# Antibody Fv mutants against Gp20

The target is Gp20, from unclassified Caudoviricetes.

Target sequence: MSKVLDYESKRISKGLKLRMERQELKEDIDRLELVYSTMISLHNVCDPHISPIMDDLLTQTRSLRRRLSDVLVKIRKLEEE

Starting Fv, with heavy (HC) and light (LC) chains each numbered sequentially: VH: QVQLVQSGAEVKKPGESVKVSCKASGYHFEEYLIHWVRQAPGQGLEWMGWIYPNEGNPQYNEKFKGRVTITADKSTSTAYMELSSLRSEDTAVYYCARLRFFGAYWGQGTTVTVSS VL: DIQMTQSPSSLSASVGDRVTITCKASQNIGRWAAWYQQKPGKAPKLLISSYFILPSGVPSRFSGSGSGTDFTLTISSLQPEDFATYFCQQLGKKPKTFGQGTKVEIK

A model of the two together, with the target as the first chain:
Amino acid sequence: MSKVLDYESKRISKGLKLRMERQELKEDIDRLELVYSTMISLHNVCDPHISPIMDDLLTQTRSLRRRLSDVLVKIRKLEEE
Amino acid sequence: QVQLVQSGAEVKKPGESVKVSCKASGYHFEEYLIHWVRQAPGQGLEWMGWIYPNEGNPQYNEKFKGRVTITADKSTSTAYMELSSLRSEDTAVYYCARLRFFGAYWGQGTTVTVSS
Amino acid sequence: DIQMTQSPSSLSASVGDRVTITCKASQNIGRWAAWYQQKPGKAPKLLISSYFILPSGVPSRFSGSGSGTDFTLTISSLQPEDFATYFCQQLGKKPKTFGQGTKVEIK
Repeated sequence: MSKVLDYESKRISKGLKLRMERQELKEDIDRLELVYSTMISLHNVCDPHISPIMDDLLTQTRSLRRRLSDVLVKIRKLEEE
Repeated sequence: QVQLVQSGAEVKKPGESVKVSCKASGYHFEEYLIHWVRQAPGQGLEWMGWIYPNEGNPQYNEKFKGRVTITADKSTSTAYMELSSLRSEDTAVYYCARLRFFGAYWGQGTTVTVSS
Repeated sequence: DIQMTQSPSSLSASVGDRVTITCKASQNIGRWAAWYQQKPGKAPKLLISSYFILPSGVPSRFSGSGSGTDFTLTISSLQPEDFATYFCQQLGKKPKTFGQGTKVEIK
């Protein structure tokens, strides 16, 4: 009885942490997307003064999307248990 | 889910104006750019301009500057594009869009026909 | 304004074929080209974003390549649902401009 309740408590806590991380990643990606689309709209992003900034934004966004994909896999696995 | 719903088809005469609406739902309307793009029959796409609803400062393709007015109403989550002094070559489908790096959301399009 | 010129204007291909569409920019735009798919009566759909990134939900048979002025959209194994018109877009310089389109028909 106590061992079963402890297992379920740890499973619930892990799920909450993963869903918090998912939300934080979604919000960060949305902010970078806004900056990225605004830069494209306002500037000639081929300009050598701007192009490195765009490359950095892309790198950060791709990293966050990779992390989000990993978190989504973990959440799905927990929901299948 | 993000949705952009445009006003219905319009038939106009040369010299008149048309105002197309684009109602947004499923996201924080004021935080994202709304673009306007048109497509004449059998032709490619042509970017007209955009607005950032939070600040309300539109930007225009110079080709349309002076004839196009883009506005946004934050209280109704609705963007507008008004094209004045219509000509027959303005006959097109007009789209609003929220263009993103990893995707895009488009309205269904509004057909505007300009004929005598 | 940067002119985007697509070729071919149209093509016919069989299911399973490898299809290649090209787009040439009138000026160097780095890797700031995107590709859209449009089916009749529908709004365009982003297919390949700049730097040849596939948005979520786009099948892996679609890919983009190129740099500078020459860009290619490739469909590795054409499917019946790929019957559409394809447009390139340059995002490197203002105003953003589109190619005239390439119509892909299934034999």

All structures and effects on binding are estimates from computation, not measurements.

1. The mutant combines HC E31I, Q59S and R100W. HC E31 grazes target L34, HC Q59 has no steady contact, and HC R100 forms salt bridges with target D30 and E33. The mutations are predicted to weaken binding. No reliable pose emerges, so lost charge pairing is only a possible cause.

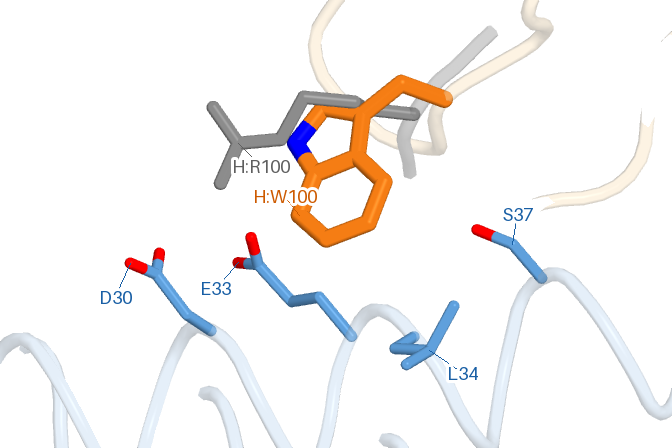
HC R100W near target D30, E33, L34 and S37, with the old side chain gray, the new one orange and target residues blue. Each close-up shows one of several predicted models, with close polar atoms joined by dashes; the description keeps to bonds found in a majority of the models.

2. HC Y32V shrinks a CDR-H1 residue that brushes target D30 and L34. Modeling suggests that the Fv gains affinity, and the mutant becomes the incumbent. Valine makes no steady contact, but the HC L99 backbone now hydrogen-bonds to target S37 and HC F102 reaches target R62. The benefit is probably indirect.

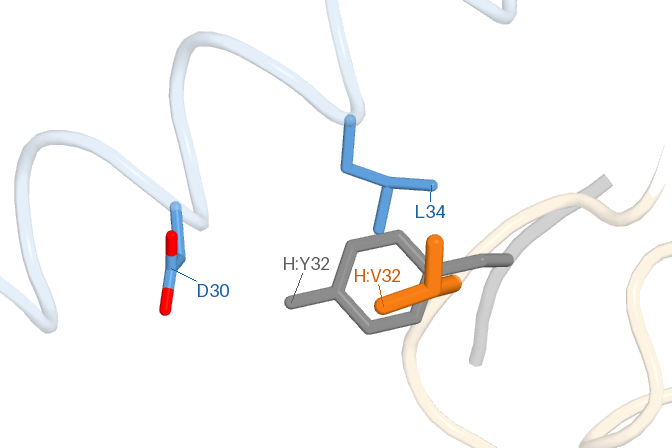
HC Y32V near target D30 and L34.

3. HC E31L, beside target L34, accompanies LC K94F. The CDR-L3 lysine lies against target L42 and H43 and hydrogen-bonds to the L42 backbone. The predicted grip is far looser than the incumbent's. The leucine still grazes target L34, while the phenylalanine keeps only a backbone bond to target N44. It cannot donate lysine's side-chain hydrogen bond, a plausible cost where the target helix ends.

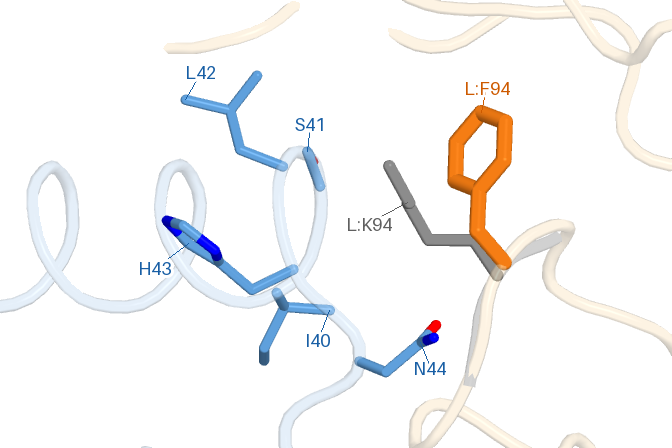
LC K94F near target I40, S41, L42, H43 and N44.

4. HC R100W now comes alone. In the incumbent, this CDR-H3 arginine pairs with target D30 and rests against E33. The mutant is predicted to perform worse. Tryptophan covers target D30, E33 and L34, but this acidic patch apparently prefers a positive charge to a broad ring.

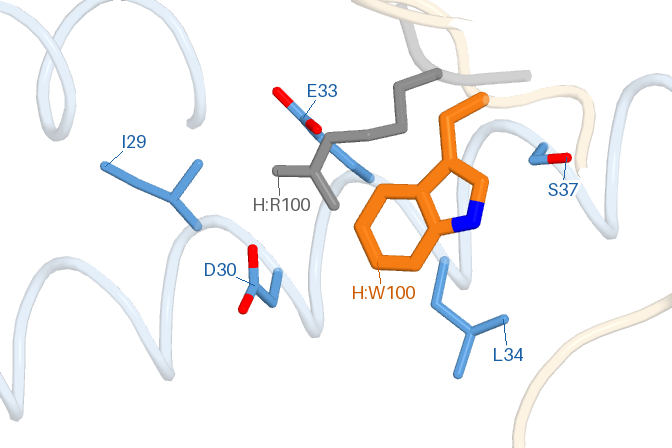
HC R100W near target I29, D30, E33, L34 and S37.

5. HC F101H joins LC W32F and K94H. HC F101 touches target Y36 and L58, LC W32 touches target Y36, V45, C46 and M54, and LC K94 holds target L42 and H43. The computed effect on binding is unfavorable. HC H101 loses target L58, LC F32 loses target Y36, and LC H94 shifts to target S41. Thinner hydrophobic packing may outweigh several new hydrogen bonds.

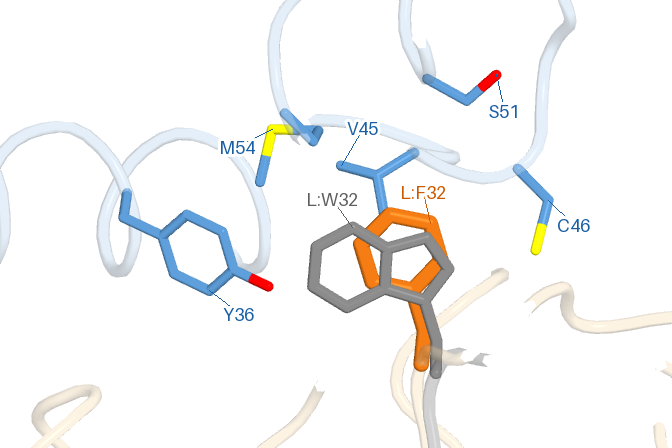
LC W32F near target Y36, V45, C46, S51 and M54.

6. HC F102G removes a CDR-H3 ring lying on target T61, R62 and R65. This is predicted to make binding weaker. Glycine preserves the backbone bond to target E33 but none of that packing, suggesting that the ring itself matters.

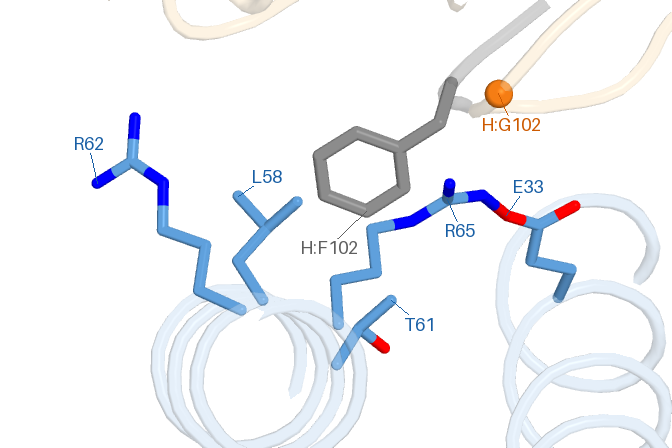
HC F102G near target E33, L58, T61, R62 and R65.

7. HC F102Y adds a hydroxyl to the same ring, while LC W32L replaces the indole on target Y36, V45, C46 and M54. The modeled Fv loses affinity. Tyrosine keeps target T61 and R65 but not R62, and leucine gives up target Y36 and M54. Leucine may be too small, though neither mutation is isolated.

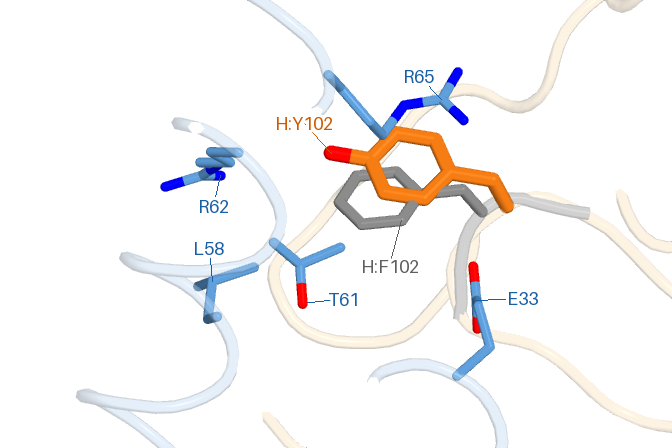
HC F102Y near target E33, L58, T61, R62 and R65.

8. The mutant carries HC L33N, L99W and F102Y. HC L33 rests on target S37, the HC L99 backbone bonds to that serine, and HC F102 covers target T61, R62 and R65. The predicted grip tightens, making this the incumbent. Asparagine hydrogen-bonds to target S37 and T38, tryptophan skims target Y36 and S37, and tyrosine retains target T61 and R65. HC H35 gains a bond to target S41, and LC K96 one to the target I40 backbone. Polar partners plausibly suit this hydroxyl-rich stretch, but no single mutation can be credited.

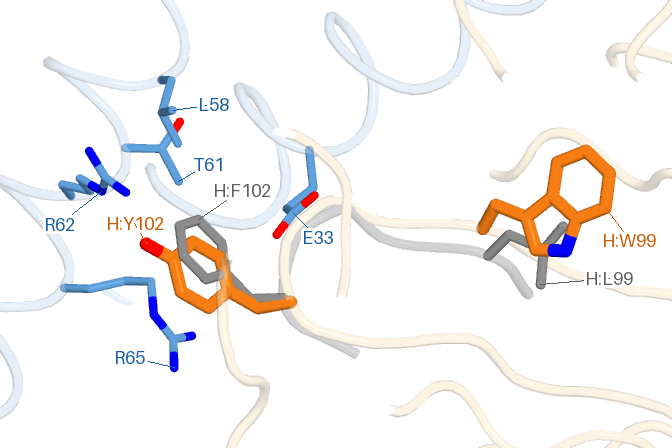
HC F102Y and L99W, with target E33, L58, T61, R62 and R65.

9. HC F101N and Y102L replace adjacent rings, the first on target Y36, L57 and L58, the second on target T61 and R65. The mutant is predicted to fare worse than the incumbent. Asparagine moves toward target S37 and I40, and leucine packs only against target E33. Leaving the target helix at L57 to R65 less covered probably hurts.

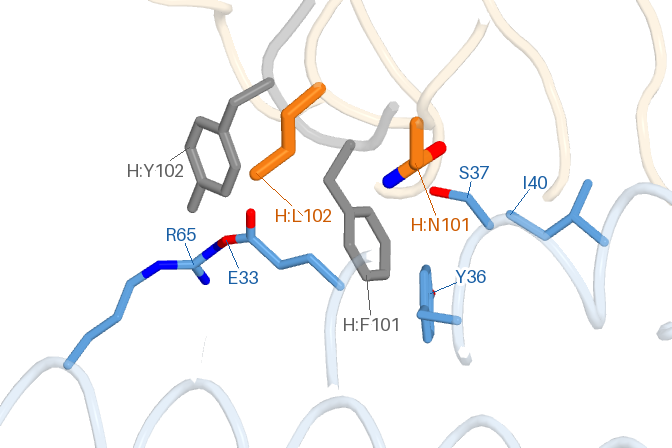
HC F101N and Y102L near target E33, Y36, S37, I40 and R65, with the old binder superposed on the new pose.

10. LC I29T accompanies LC G92V. The isoleucine grazes target C46, and the glycine pairs backbone to backbone with target V45 and C46. The computed effect is unfavorable. Threonine still grazes target C46, while valine packs against it but keeps only the V45 bond. LC K94 also releases target L42. A branched side chain may distort this close backbone pairing.

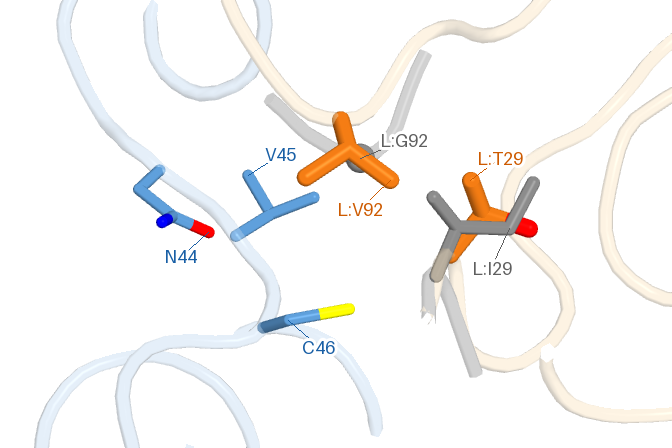
LC G92V and I29T near target N44, V45 and C46.

11. HC F101Y comes with LC S50R and I53L. HC F101 contacts target Y36, L57 and L58, LC S50 brushes target Y36, and LC I53 rests on target L58. Together they make predicted binding much weaker. Tyrosine trades target L57 for E33 and T61, arginine lies against target Y36, and leucine scarcely reaches target L58. Added polarity and bulk may suit this hydrophobic patch poorly, although the contacts hardly explain so large a loss.

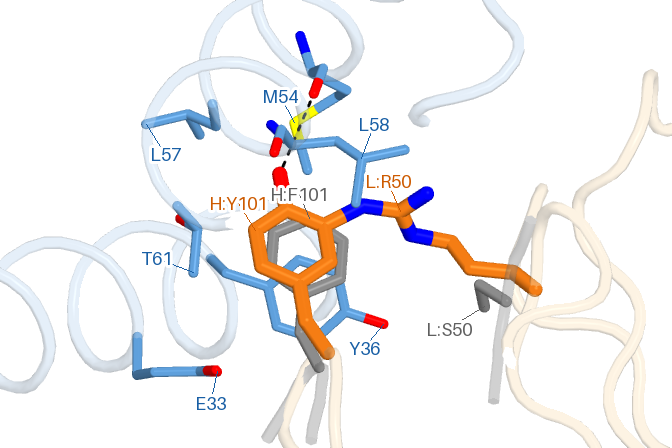
HC F101Y and LC S50R near target E33, Y36, M54, L57, L58 and T61.

12. HC F101I replaces the same phenylalanine, and LC S49D alters a framework serine that grazes target Y36. Modeling suggests a large loss of affinity. Isoleucine loses target L57 and the backbone bond to target E33, HC Y102 loses its own E33 bond, and aspartate finds no steady partner. A displaced CDR-H3 or an unpaired charge could be responsible.

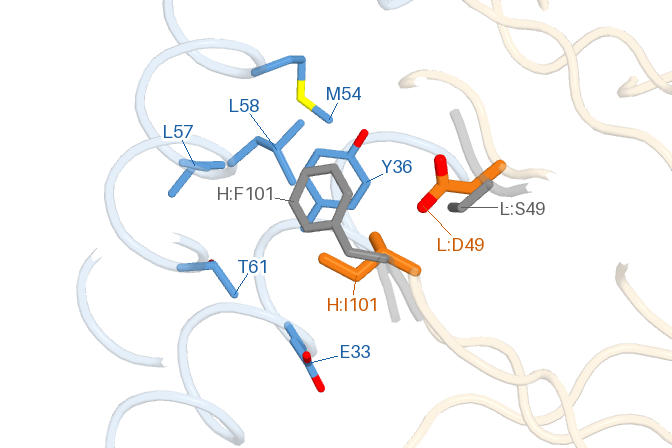
HC F101I and LC S49D near target E33, Y36, M54, L57, L58 and T61.

13. HC Y102A and LC K94N shorten the side chains on target T61 and R65 and on target L42 and H43, respectively. The predicted grip is looser. Alanine merely brushes target E33, asparagine bonds only to the target S41 backbone, and HC R100 sits near the like charge of target R65. Both replacements probably lack reach.

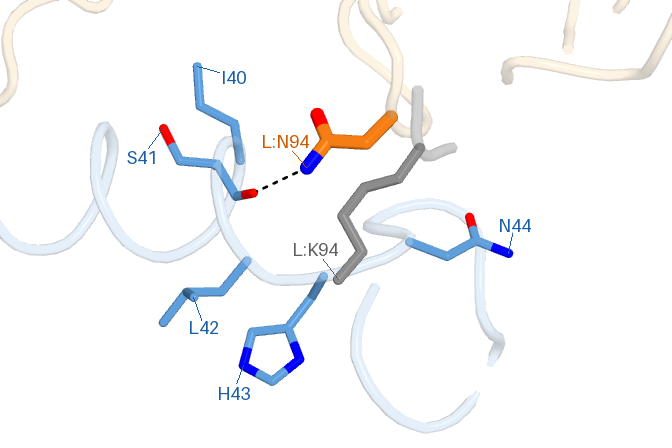
LC K94N near target I40, S41, L42, H43 and N44.

14. LC W32M accompanies LC L91Y. The tryptophan spans target Y36, V45, C46 and M54, while the leucine lightly touches target Y36, I40 and V45. In prediction, the mutant trails the incumbent. Tyrosine hydrogen-bonds to target Y36 and packs against I40, but methionine loses target Y36 and C46. The bonds from HC H35 and LC K96 also vanish. The new tyrosine contacts apparently cannot offset these losses.

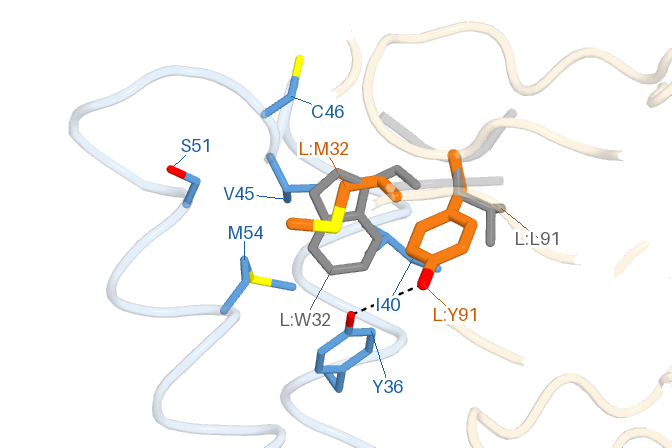
LC W32M and L91Y near target Y36, I40, V45, C46, S51 and M54.

15. HC E31I and LC N28M change peripheral residues that graze target L34 and C46, respectively. The computed effect is favorable, and the mutant becomes the incumbent. Isoleucine has no steady contact, and methionine still only grazes target C46. HC N33, H35 and Y52 gain packing on target T38, S41 and L42, respectively, although HC N33 loses its bond to target S37. The mutated residues' own contacts do not explain the gain.

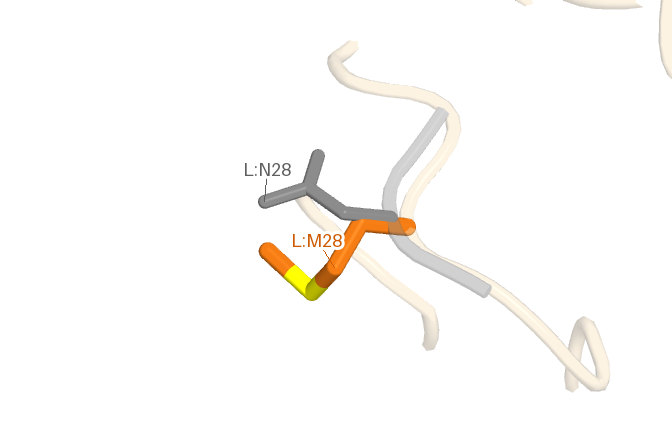
LC N28M, with no target residue close enough to draw.

16. The mutant combines HC V32S, Q59S and Y102F. The valine grazes target L34, the glutamine grazes target S41, and the tyrosine lies on target T61 and R65. Binding is predicted to weaken. HC S32 still grazes target L34, HC S59 has no steady contact, and HC F102 adds target L58 and R62. However, the packing just gained on target T38, S41 and L42 disappears, which may account for the decline.

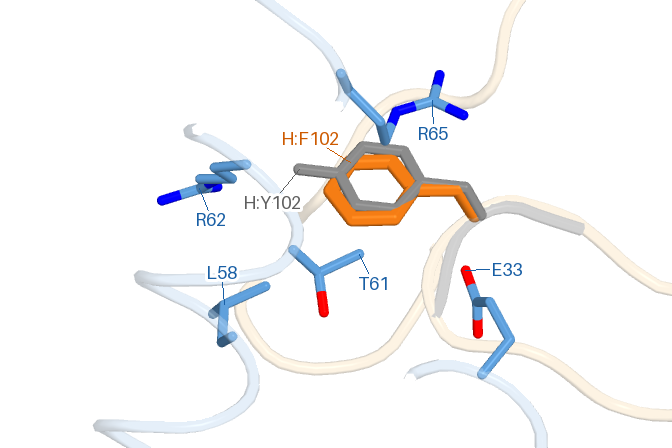
HC Y102F near target E33, L58, T61, R62 and R65.

The best design is mutant 15, carrying HC E31I, Y32V, L33N, L99W and F102Y with LC N28M. It is predicted to bind far better than the starting Fv, with a moderately confident interface.

Final sequence: VH: QVQLVQSGAEVKKPGESVKVSCKASGYHFEIVNIHWVRQAPGQGLEWMGWIYPNEGNPQYNEKFKGRVTITADKSTSTAYMELSSLRSEDTAVYYCARWRFYGAYWGQGTTVTVSS VL: DIQMTQSPSSLSASVGDRVTITCKASQMIGRWAAWYQQKPGKAPKLLISSYFILPSGVPSRFSGSGSGTDFTLTISSLQPEDFATYFCQQLGKKPKTFGQGTKVEIK

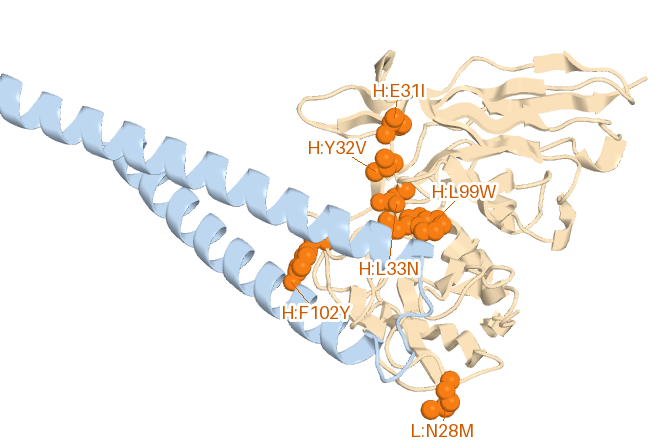
The final complex, with the target pale blue, the binder pale orange and side chains that differ from the start as orange spheres.

The predictions favor three kinds of contact. Aromatic side chains cover the target's nonpolar surfaces: HC F101 on target Y36, L57 and L58, tyrosine or phenylalanine at HC 102 on target T61 and R65, and LC W32 on target Y36, V45, C46 and M54. Long basic side chains supply HC R100 for target D30, and LC K94 and K96 for the backbone of target L42 and I40. Hydrogen-bonding HC N33 and H35 meet target T38 and S41. Glycine at LC 92 appears to suit backbone pairing with target V45 and C46, and valine is favored over tyrosine at HC 32.

The predictions disfavor an uncharged ring at HC 100, small or aliphatic residues at HC 102, and replacing HC F101 or LC W32, G92 or K94. Those last four positions are tested only alongside other mutations, so their individual roles are less certain.